The target is an HD domain-containing protein from Euryarchaeota, or possibly one domain of it: MYKNEQEAISALVHDQAMFKVEHYTRKIKEMEKKYNMVFPEFEARIKGTTNKEIFEEWDDFILWESYVKALQYWSKMA

The starting binder is an antibody Fv: VH: EVQLQESGPSLVKPSQTLSLTCSVTGDVVSINSWNWIRKFPGNKLEYMGYIHEDGLIIYSPSLKSRISITRDTSKNQHYLQLNSVTSEDTATYYCASTTKEYPGRLAYWGQGTTLTVSS VL: DIVMTQSHKFMSTSVGHRVSITCKASQDVIIYLAWYQQKPGQSPKLLIYWASSRATGVPDRFTGSGSGTDFTLTISNVQSEDLADYFCQQLSDLLATFGGGTKLEIK

The site is largely helical, with a loop at Asn36, Met37 and Val38. The heavy chain meets this loop and the charged residues Glu32, Glu41 and Arg45, while the light chain lies against Thr25, Ile28, Pro40, Ala44, Leu71 and Gln72. Binder residues carry the prefix H: or L:, target residues carry none, and numbering is sequential along each chain. Every structure and binding outcome here is computed rather than measured. Each design is compared with its parent, the best design up to that point.

The affinity of L:Leu94Gln probably stays level with the parent. In CDR-L3, leucine rests against Pro40, Glu41 and Ala44, whereas glutamine keeps only Ala44. New heavy-chain contacts, including those of H:Leu56 with Ala44 and Arg45, may offset the loss. The parent is retained.

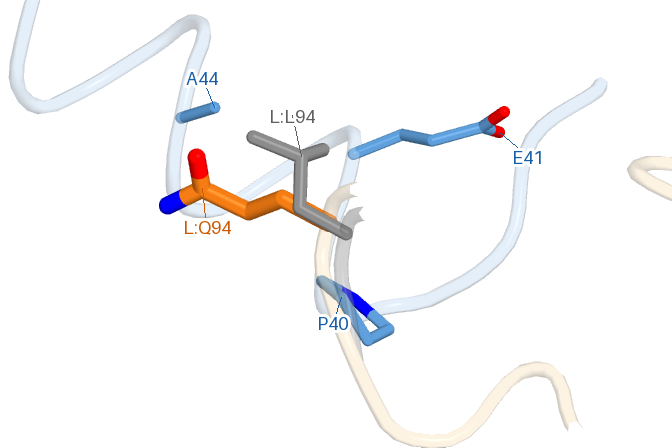
L:Leu94Gln beside Pro40, Glu41 and Ala44, with the old side chain in gray, the new one in orange and target residues in blue. These views use one predicted model apiece and draw its polar contacts as dashes; the description keeps to bonds found in a majority of the models.

With L:Leu91Met, predicted affinity holds, and the mutation is not adopted. This CDR-L3 leucine only grazes Pro40, and methionine finds no lasting partner, so the position appears peripheral. The salt bridge from H:Asp54 to Arg45 also disappears without evident cost.

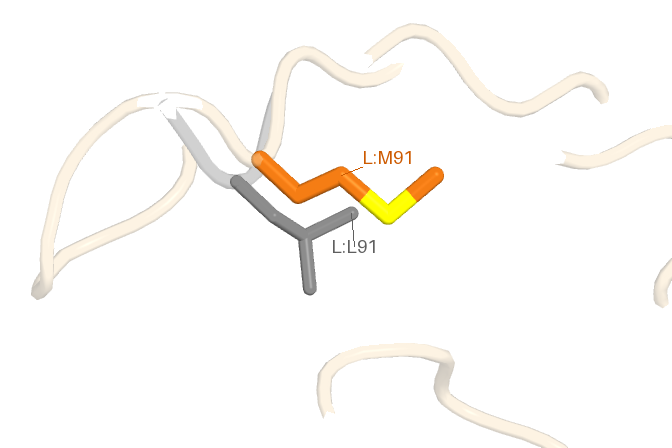
L:Leu91Met, with no target residue near enough to be drawn.

L:Asp93Ser is expected to strengthen binding, and it becomes the parent. Both side chains merely brush Pro40. Elsewhere, H:Glu53 gains a hydrogen bond to Asn36 as H:Asn32 loses one to that residue's backbone. These contacts do not explain the gain, although removing a negative charge in the neighbourhood of Glu41 may help.

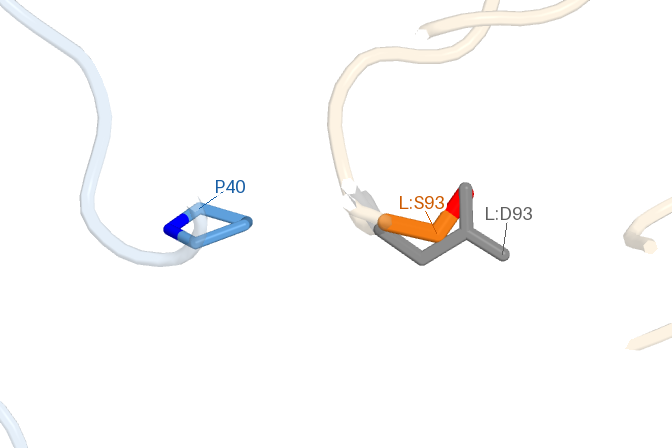
L:Asp93Ser beside Pro40.

The modeled complex suggests that H:Glu53Ser + L:Ile31Leu tightens binding, and both mutations are carried forward. Serine in CDR-H2 gives up the hydrogen bond to Asn36, while leucine in CDR-L1 keeps Leu71 but releases Thr25. L:Trp50 now touches and hydrogen-bonds to Thr25 while leaving Glu32, and L:Tyr32 reaches Val38. The light chain may be better seated, but neither mutation can be credited alone.

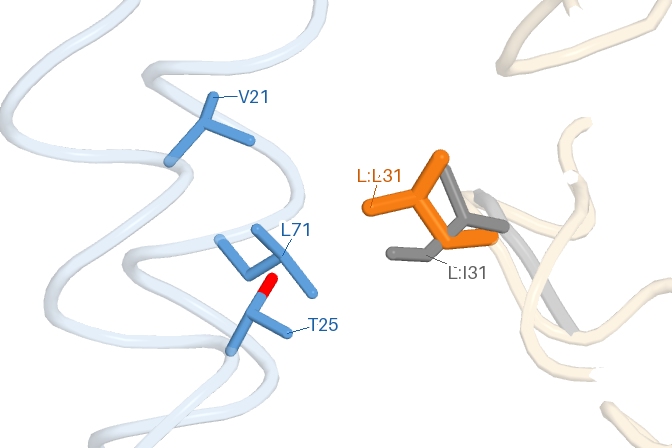
L:Ile31Leu with Val21, Thr25 and Leu71.

For H:Arg105Lys + L:Ile30Leu, computed binding is far weaker, so the parent stands. Lysine preserves the CDR-H3 salt bridge to Glu32, and leucine still lies against Leu71 and Gln72. However, L:Asp28 loses its hydrogen bond to Gln72, L:Leu31 loses Leu71 and L:Tyr32 loses Val38. Even conservative mutations can apparently unsettle CDR-L1, though the responsible one is not isolated.

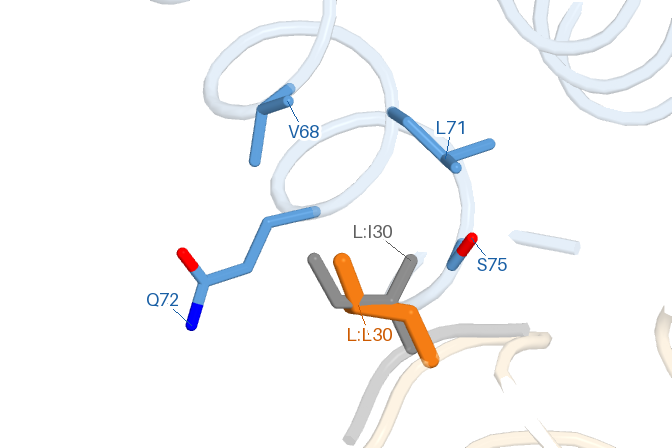
L:Ile30Leu with Val68, Leu71, Gln72 and Ser75.

The L:Tyr32His variant is predicted to bind about as tightly as the parent, which it does not replace. The smaller ring in CDR-L1 loses Val38 and finds no substitute, while L:Trp50 moves its hydrogen bond from Thr25 to Glu32. The tyrosine's contact therefore seems modest in value or easily compensated.

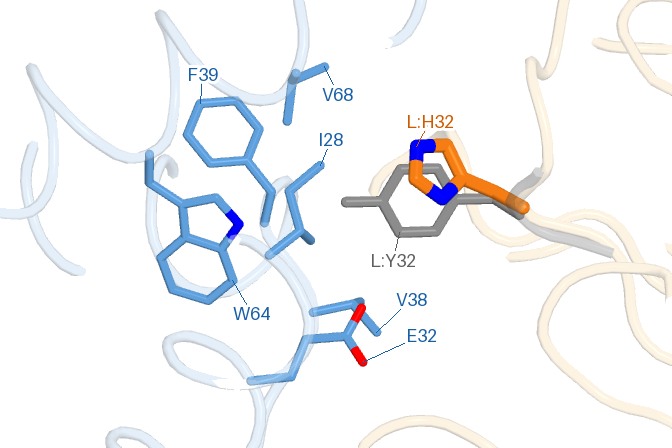
L:Tyr32His with Ile28, Glu32, Val38, Phe39, Trp64 and Val68.

The affinity of H:Arg105Tyr + L:Ser92Gly probably matches that of the parent, and neither mutation is kept. Tyrosine abandons the salt bridge to Glu32 and only skims Lys29, while glycine, like serine, is marginal to Pro40. The bridge looks dispensable, perhaps because water competes well for exposed charges, although the paired mutation could mask a cost.

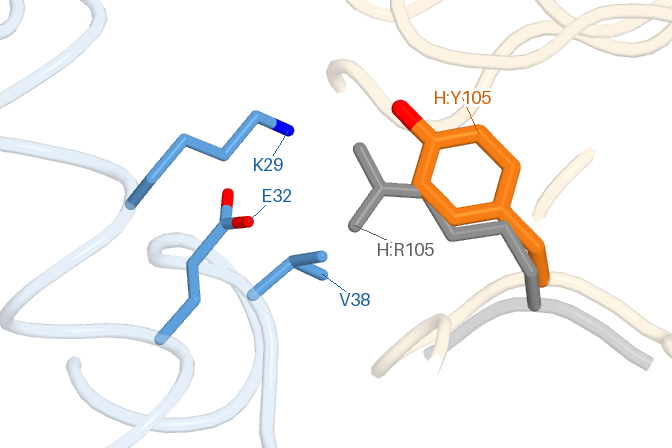
H:Arg105Tyr with Lys29, Glu32 and Val38.

After H:Asn32Gly, modeled affinity is about the same, and the parent remains. Removing this CDR-H1 side chain nearly erases its contact with Asn36, but H:Ser30 and H:Lys100 form hydrogen bonds there involving backbone atoms. The target's loop seems to accept alternative polar partners.

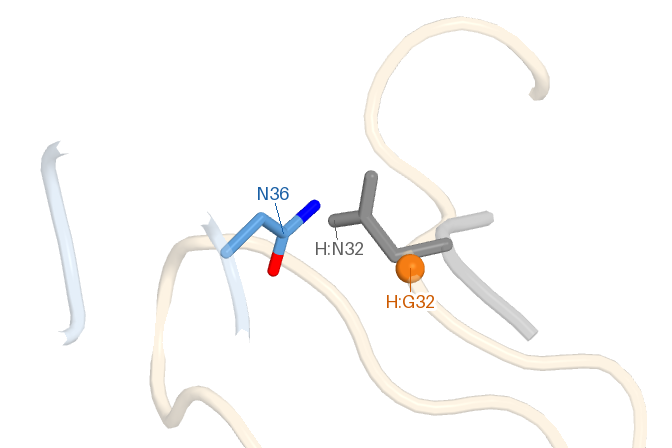
H:Asn32Gly beside Asn36.

L:Leu94Ile is expected to leave binding essentially unchanged and is set aside. Isoleucine covers Glu41 and Ala44 just as leucine does, and nothing else shifts. Together with the glutamine result, this suggests a surface that is undemanding about side-chain shape.

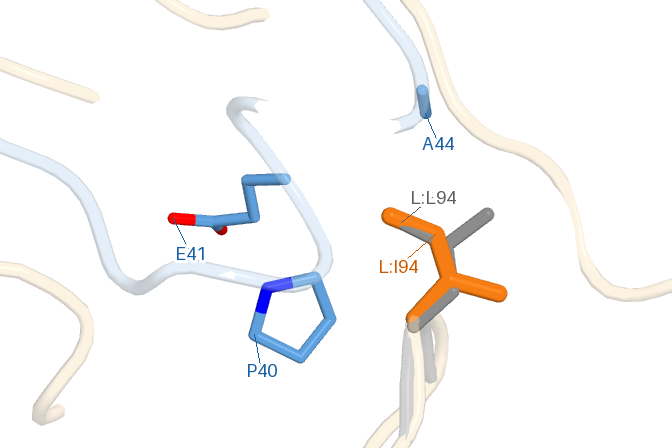
L:Leu94Ile with Pro40, Glu41 and Ala44.

The model indicates that L:Tyr32Lys loosens binding greatly, and it is rejected. Lysine loses Val38, scarcely reaches Val68 and forms no salt bridge with nearby Glu32. The contacts of L:Asp28 with Gln72 and L:Leu31 with Leu71 also suffer. Since histidine loses Val38 harmlessly, the likelier cause is an unpaired charge in largely nonpolar surroundings, where shedding water is costly.

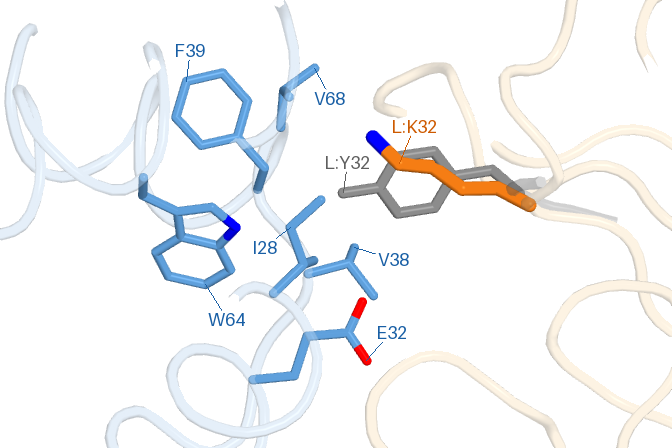
L:Tyr32Lys with Ile28, Glu32, Val38, Phe39, Trp64 and Val68.

For H:His52Gln + H:Arg105Lys, the computation gives weaker binding, leaving the parent in place. Glutamine keeps the CDR-H2 hydrogen bond to the Asn36 backbone but lacks the ring's contact with Met37. Lysine again pairs with Glu32, and L:Tyr32 again loses Val38. The lost Met37 contact is a plausible cause, but so is the lysine, now present in two weaker designs.

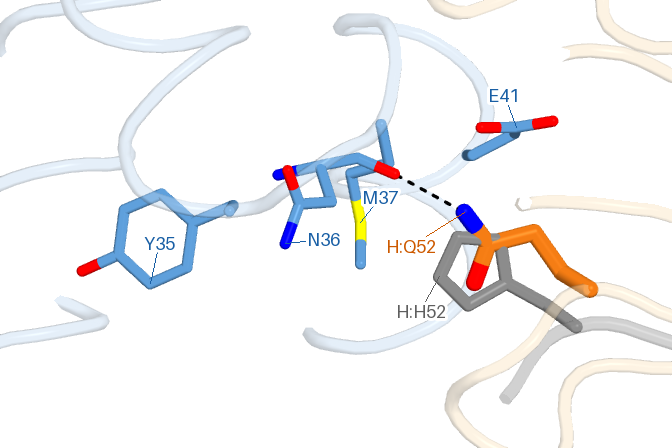
H:His52Gln with Tyr35, Asn36, Met37 and Glu41.

The H:Leu56Phe variant should bind roughly as tightly as the parent, according to the model, and is not taken forward. Leucine in CDR-H2 lies along Glu41, whereas phenylalanine leans on Ala44 and Arg45. The larger side chain appears simply to trade one patch of helix for another.

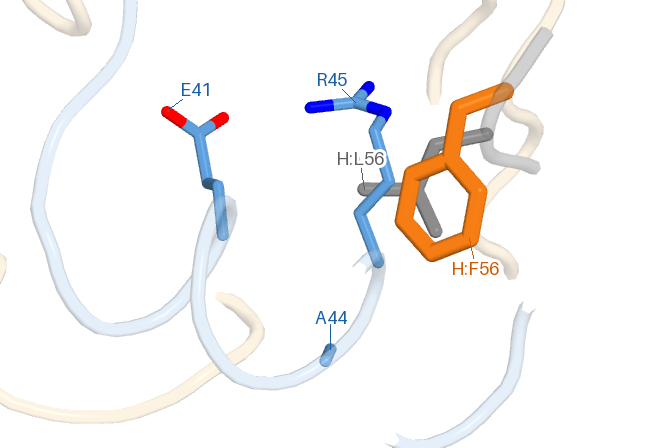
H:Leu56Phe with Glu41, Ala44 and Arg45.

The affinity of H:Gly104Ile + L:Asp28Glu probably sinks far below that of the parent, which is kept. Glycine in CDR-H3 sits just within reach of Val38 and Glu41, but isoleucine makes no stable contact, and its neighbours H:Pro103 and H:Arg105 lose Met37 and Glu32, respectively. The longer glutamate in CDR-L1 forfeits the hydrogen bond to Gln72 and only grazes Gln72 and Lys76. Either a distorted CDR-H3 or this lost bond could account for the drop.

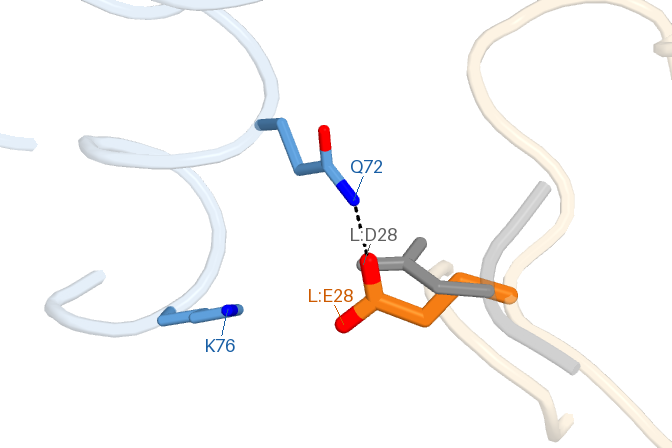
L:Asp28Glu with Gln72 and Lys76.

With L:Asp28Gln + L:Leu94Asn, predicted affinity decreases, and the pair is discarded. Glutamine disengages from Gln72, asparagine has only faint contact with Pro40, Glu41 and Ala44, and L:Leu31 slips off Leu71. Because L:94 tolerates other substitutions, suspicion falls on the loss of the short aspartate, although asparagine is not tested alone.

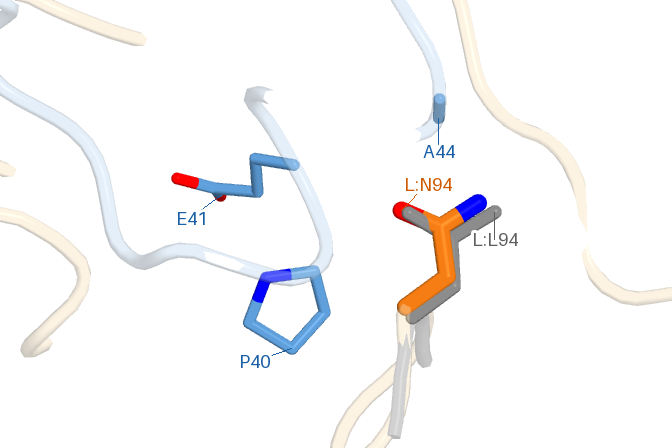
L:Leu94Asn with Pro40, Glu41 and Ala44.

L:Tyr32Phe is expected to strengthen binding and becomes the new parent. Without the hydroxyl, the ring exchanges Val38 for Ile28, Val68 and Leu71, and L:Trp50 hydrogen-bonds to Glu32 instead of Thr25. Histidine produces the same tryptophan switch without benefit, so the gain most likely comes from burying a wholly nonpolar ring against these aliphatic side chains.

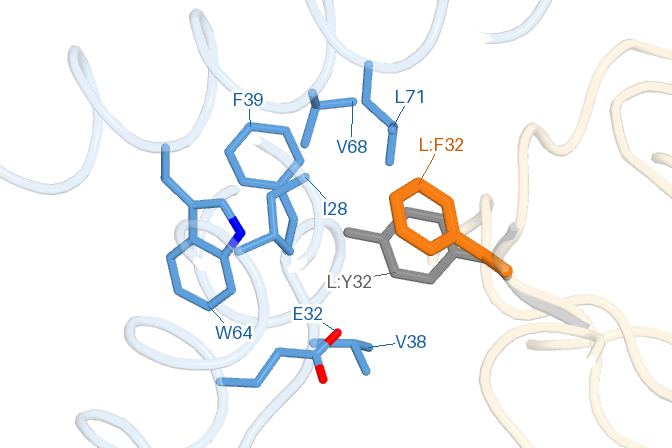
L:Tyr32Phe with Ile28, Glu32, Val38, Phe39, Trp64, Val68 and Leu71.

The modeled complex suggests that L:Phe32Glu loosens binding, so phenylalanine stays. Glutamate surrenders the contacts with Ile28, Val68 and Leu71 and brings a negative charge close to the target's Glu32. Repulsion probably adds to the loss of hydrophobic burial, and the lysine result indicates that neither charge suits this position.

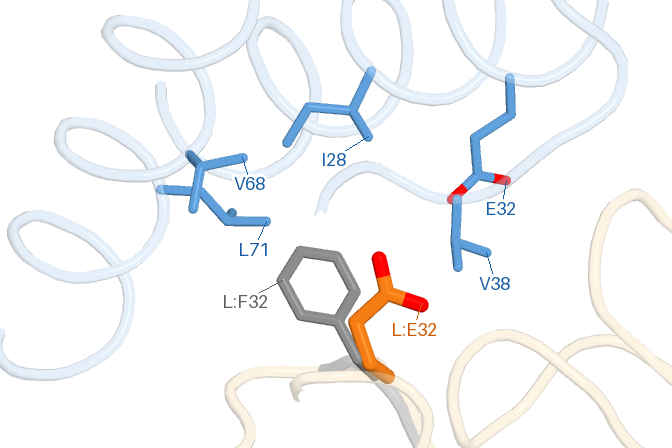
L:Phe32Glu with Ile28, Glu32, Val38, Val68 and Leu71.

For H:Pro103Leu, computed binding is about unaltered, and the parent is retained. Proline in CDR-H3 spans Glu32, Lys33, Asn36 and Met37, whereas leucine keeps only Glu32 and Asn36. The H:Arg105 salt bridge is lost as well, but new contacts from H:Asn32 and H:Lys100 to Asn36 may compensate.

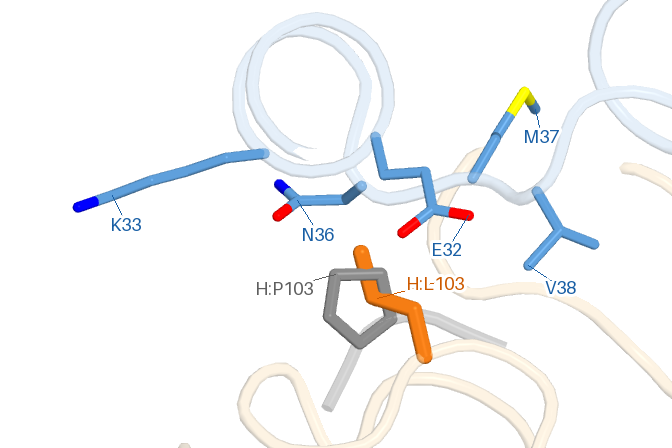
H:Pro103Leu with Glu32, Lys33, Asn36, Met37 and Val38.

The best design overall is H:Glu53Ser + L:Ile31Leu + L:Tyr32Phe + L:Asp93Ser. It has a confidently modeled interface and is predicted to bind far better than the starting antibody: VH: EVQLQESGPSLVKPSQTLSLTCSVTGDVVSINSWNWIRKFPGNKLEYMGYIHSDGLIIYSPSLKSRISITRDTSKNQHYLQLNSVTSEDTATYYCASTTKEYPGRLAYWGQGTTLTVSS VL: DIVMTQSHKFMSTSVGHRVSITCKASQDVILFLAWYQQKPGQSPKLLIYWASSRATGVPDRFTGSGSGTDFTLTISNVQSEDLADYFCQQLSSLLATFGGGTKLEIK

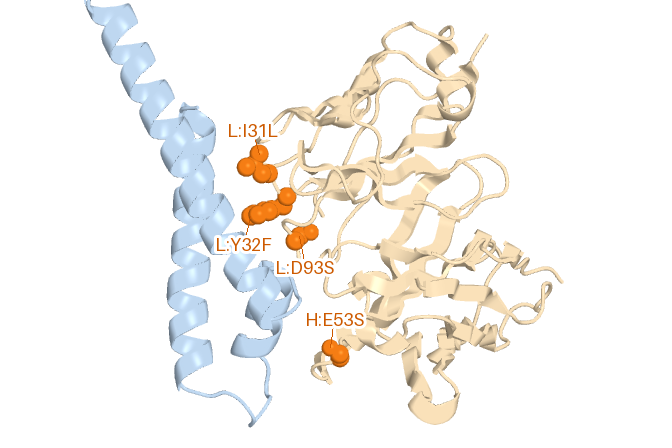
The whole final complex, with the target in pale blue, the binder in pale orange and side chains that differ from the start as orange spheres.

Above all, the predictions favor nonpolar cover for the target's Ile28, Val68 and Leu71. Phenylalanine is the best residue tried at L:32, supported by aliphatic side chains at L:30 and L:31 and by L:Trp50. Beside this patch, they favor a short hydrogen-bonding aspartate at L:28 facing Gln72, a bond that is missing from every design with a large predicted loss. Serine is preferred to aspartate at L:93, and serine at H:53 is favored in combination with leucine at L:31.

On the heavy chain, the preferred design places the H:His52 ring against Met37 with a hydrogen bond to the Asn36 backbone, H:Tyr50 against Glu41, and H:Pro103 across Glu32 to Met37. Its salt bridges from H:Asp54 to Arg45 and from H:Arg105 to Glu32 appear less critical, and H:32, H:56, H:103, L:91 and L:94 all accept substitution. The clearest thing to avoid is a charge of either sign at L:32. The predictions also discourage longer side chains at L:28, bulk at H:104, lysine at H:105, glutamine at H:52 and leucine at L:30, though each of these warnings rests only on paired mutations.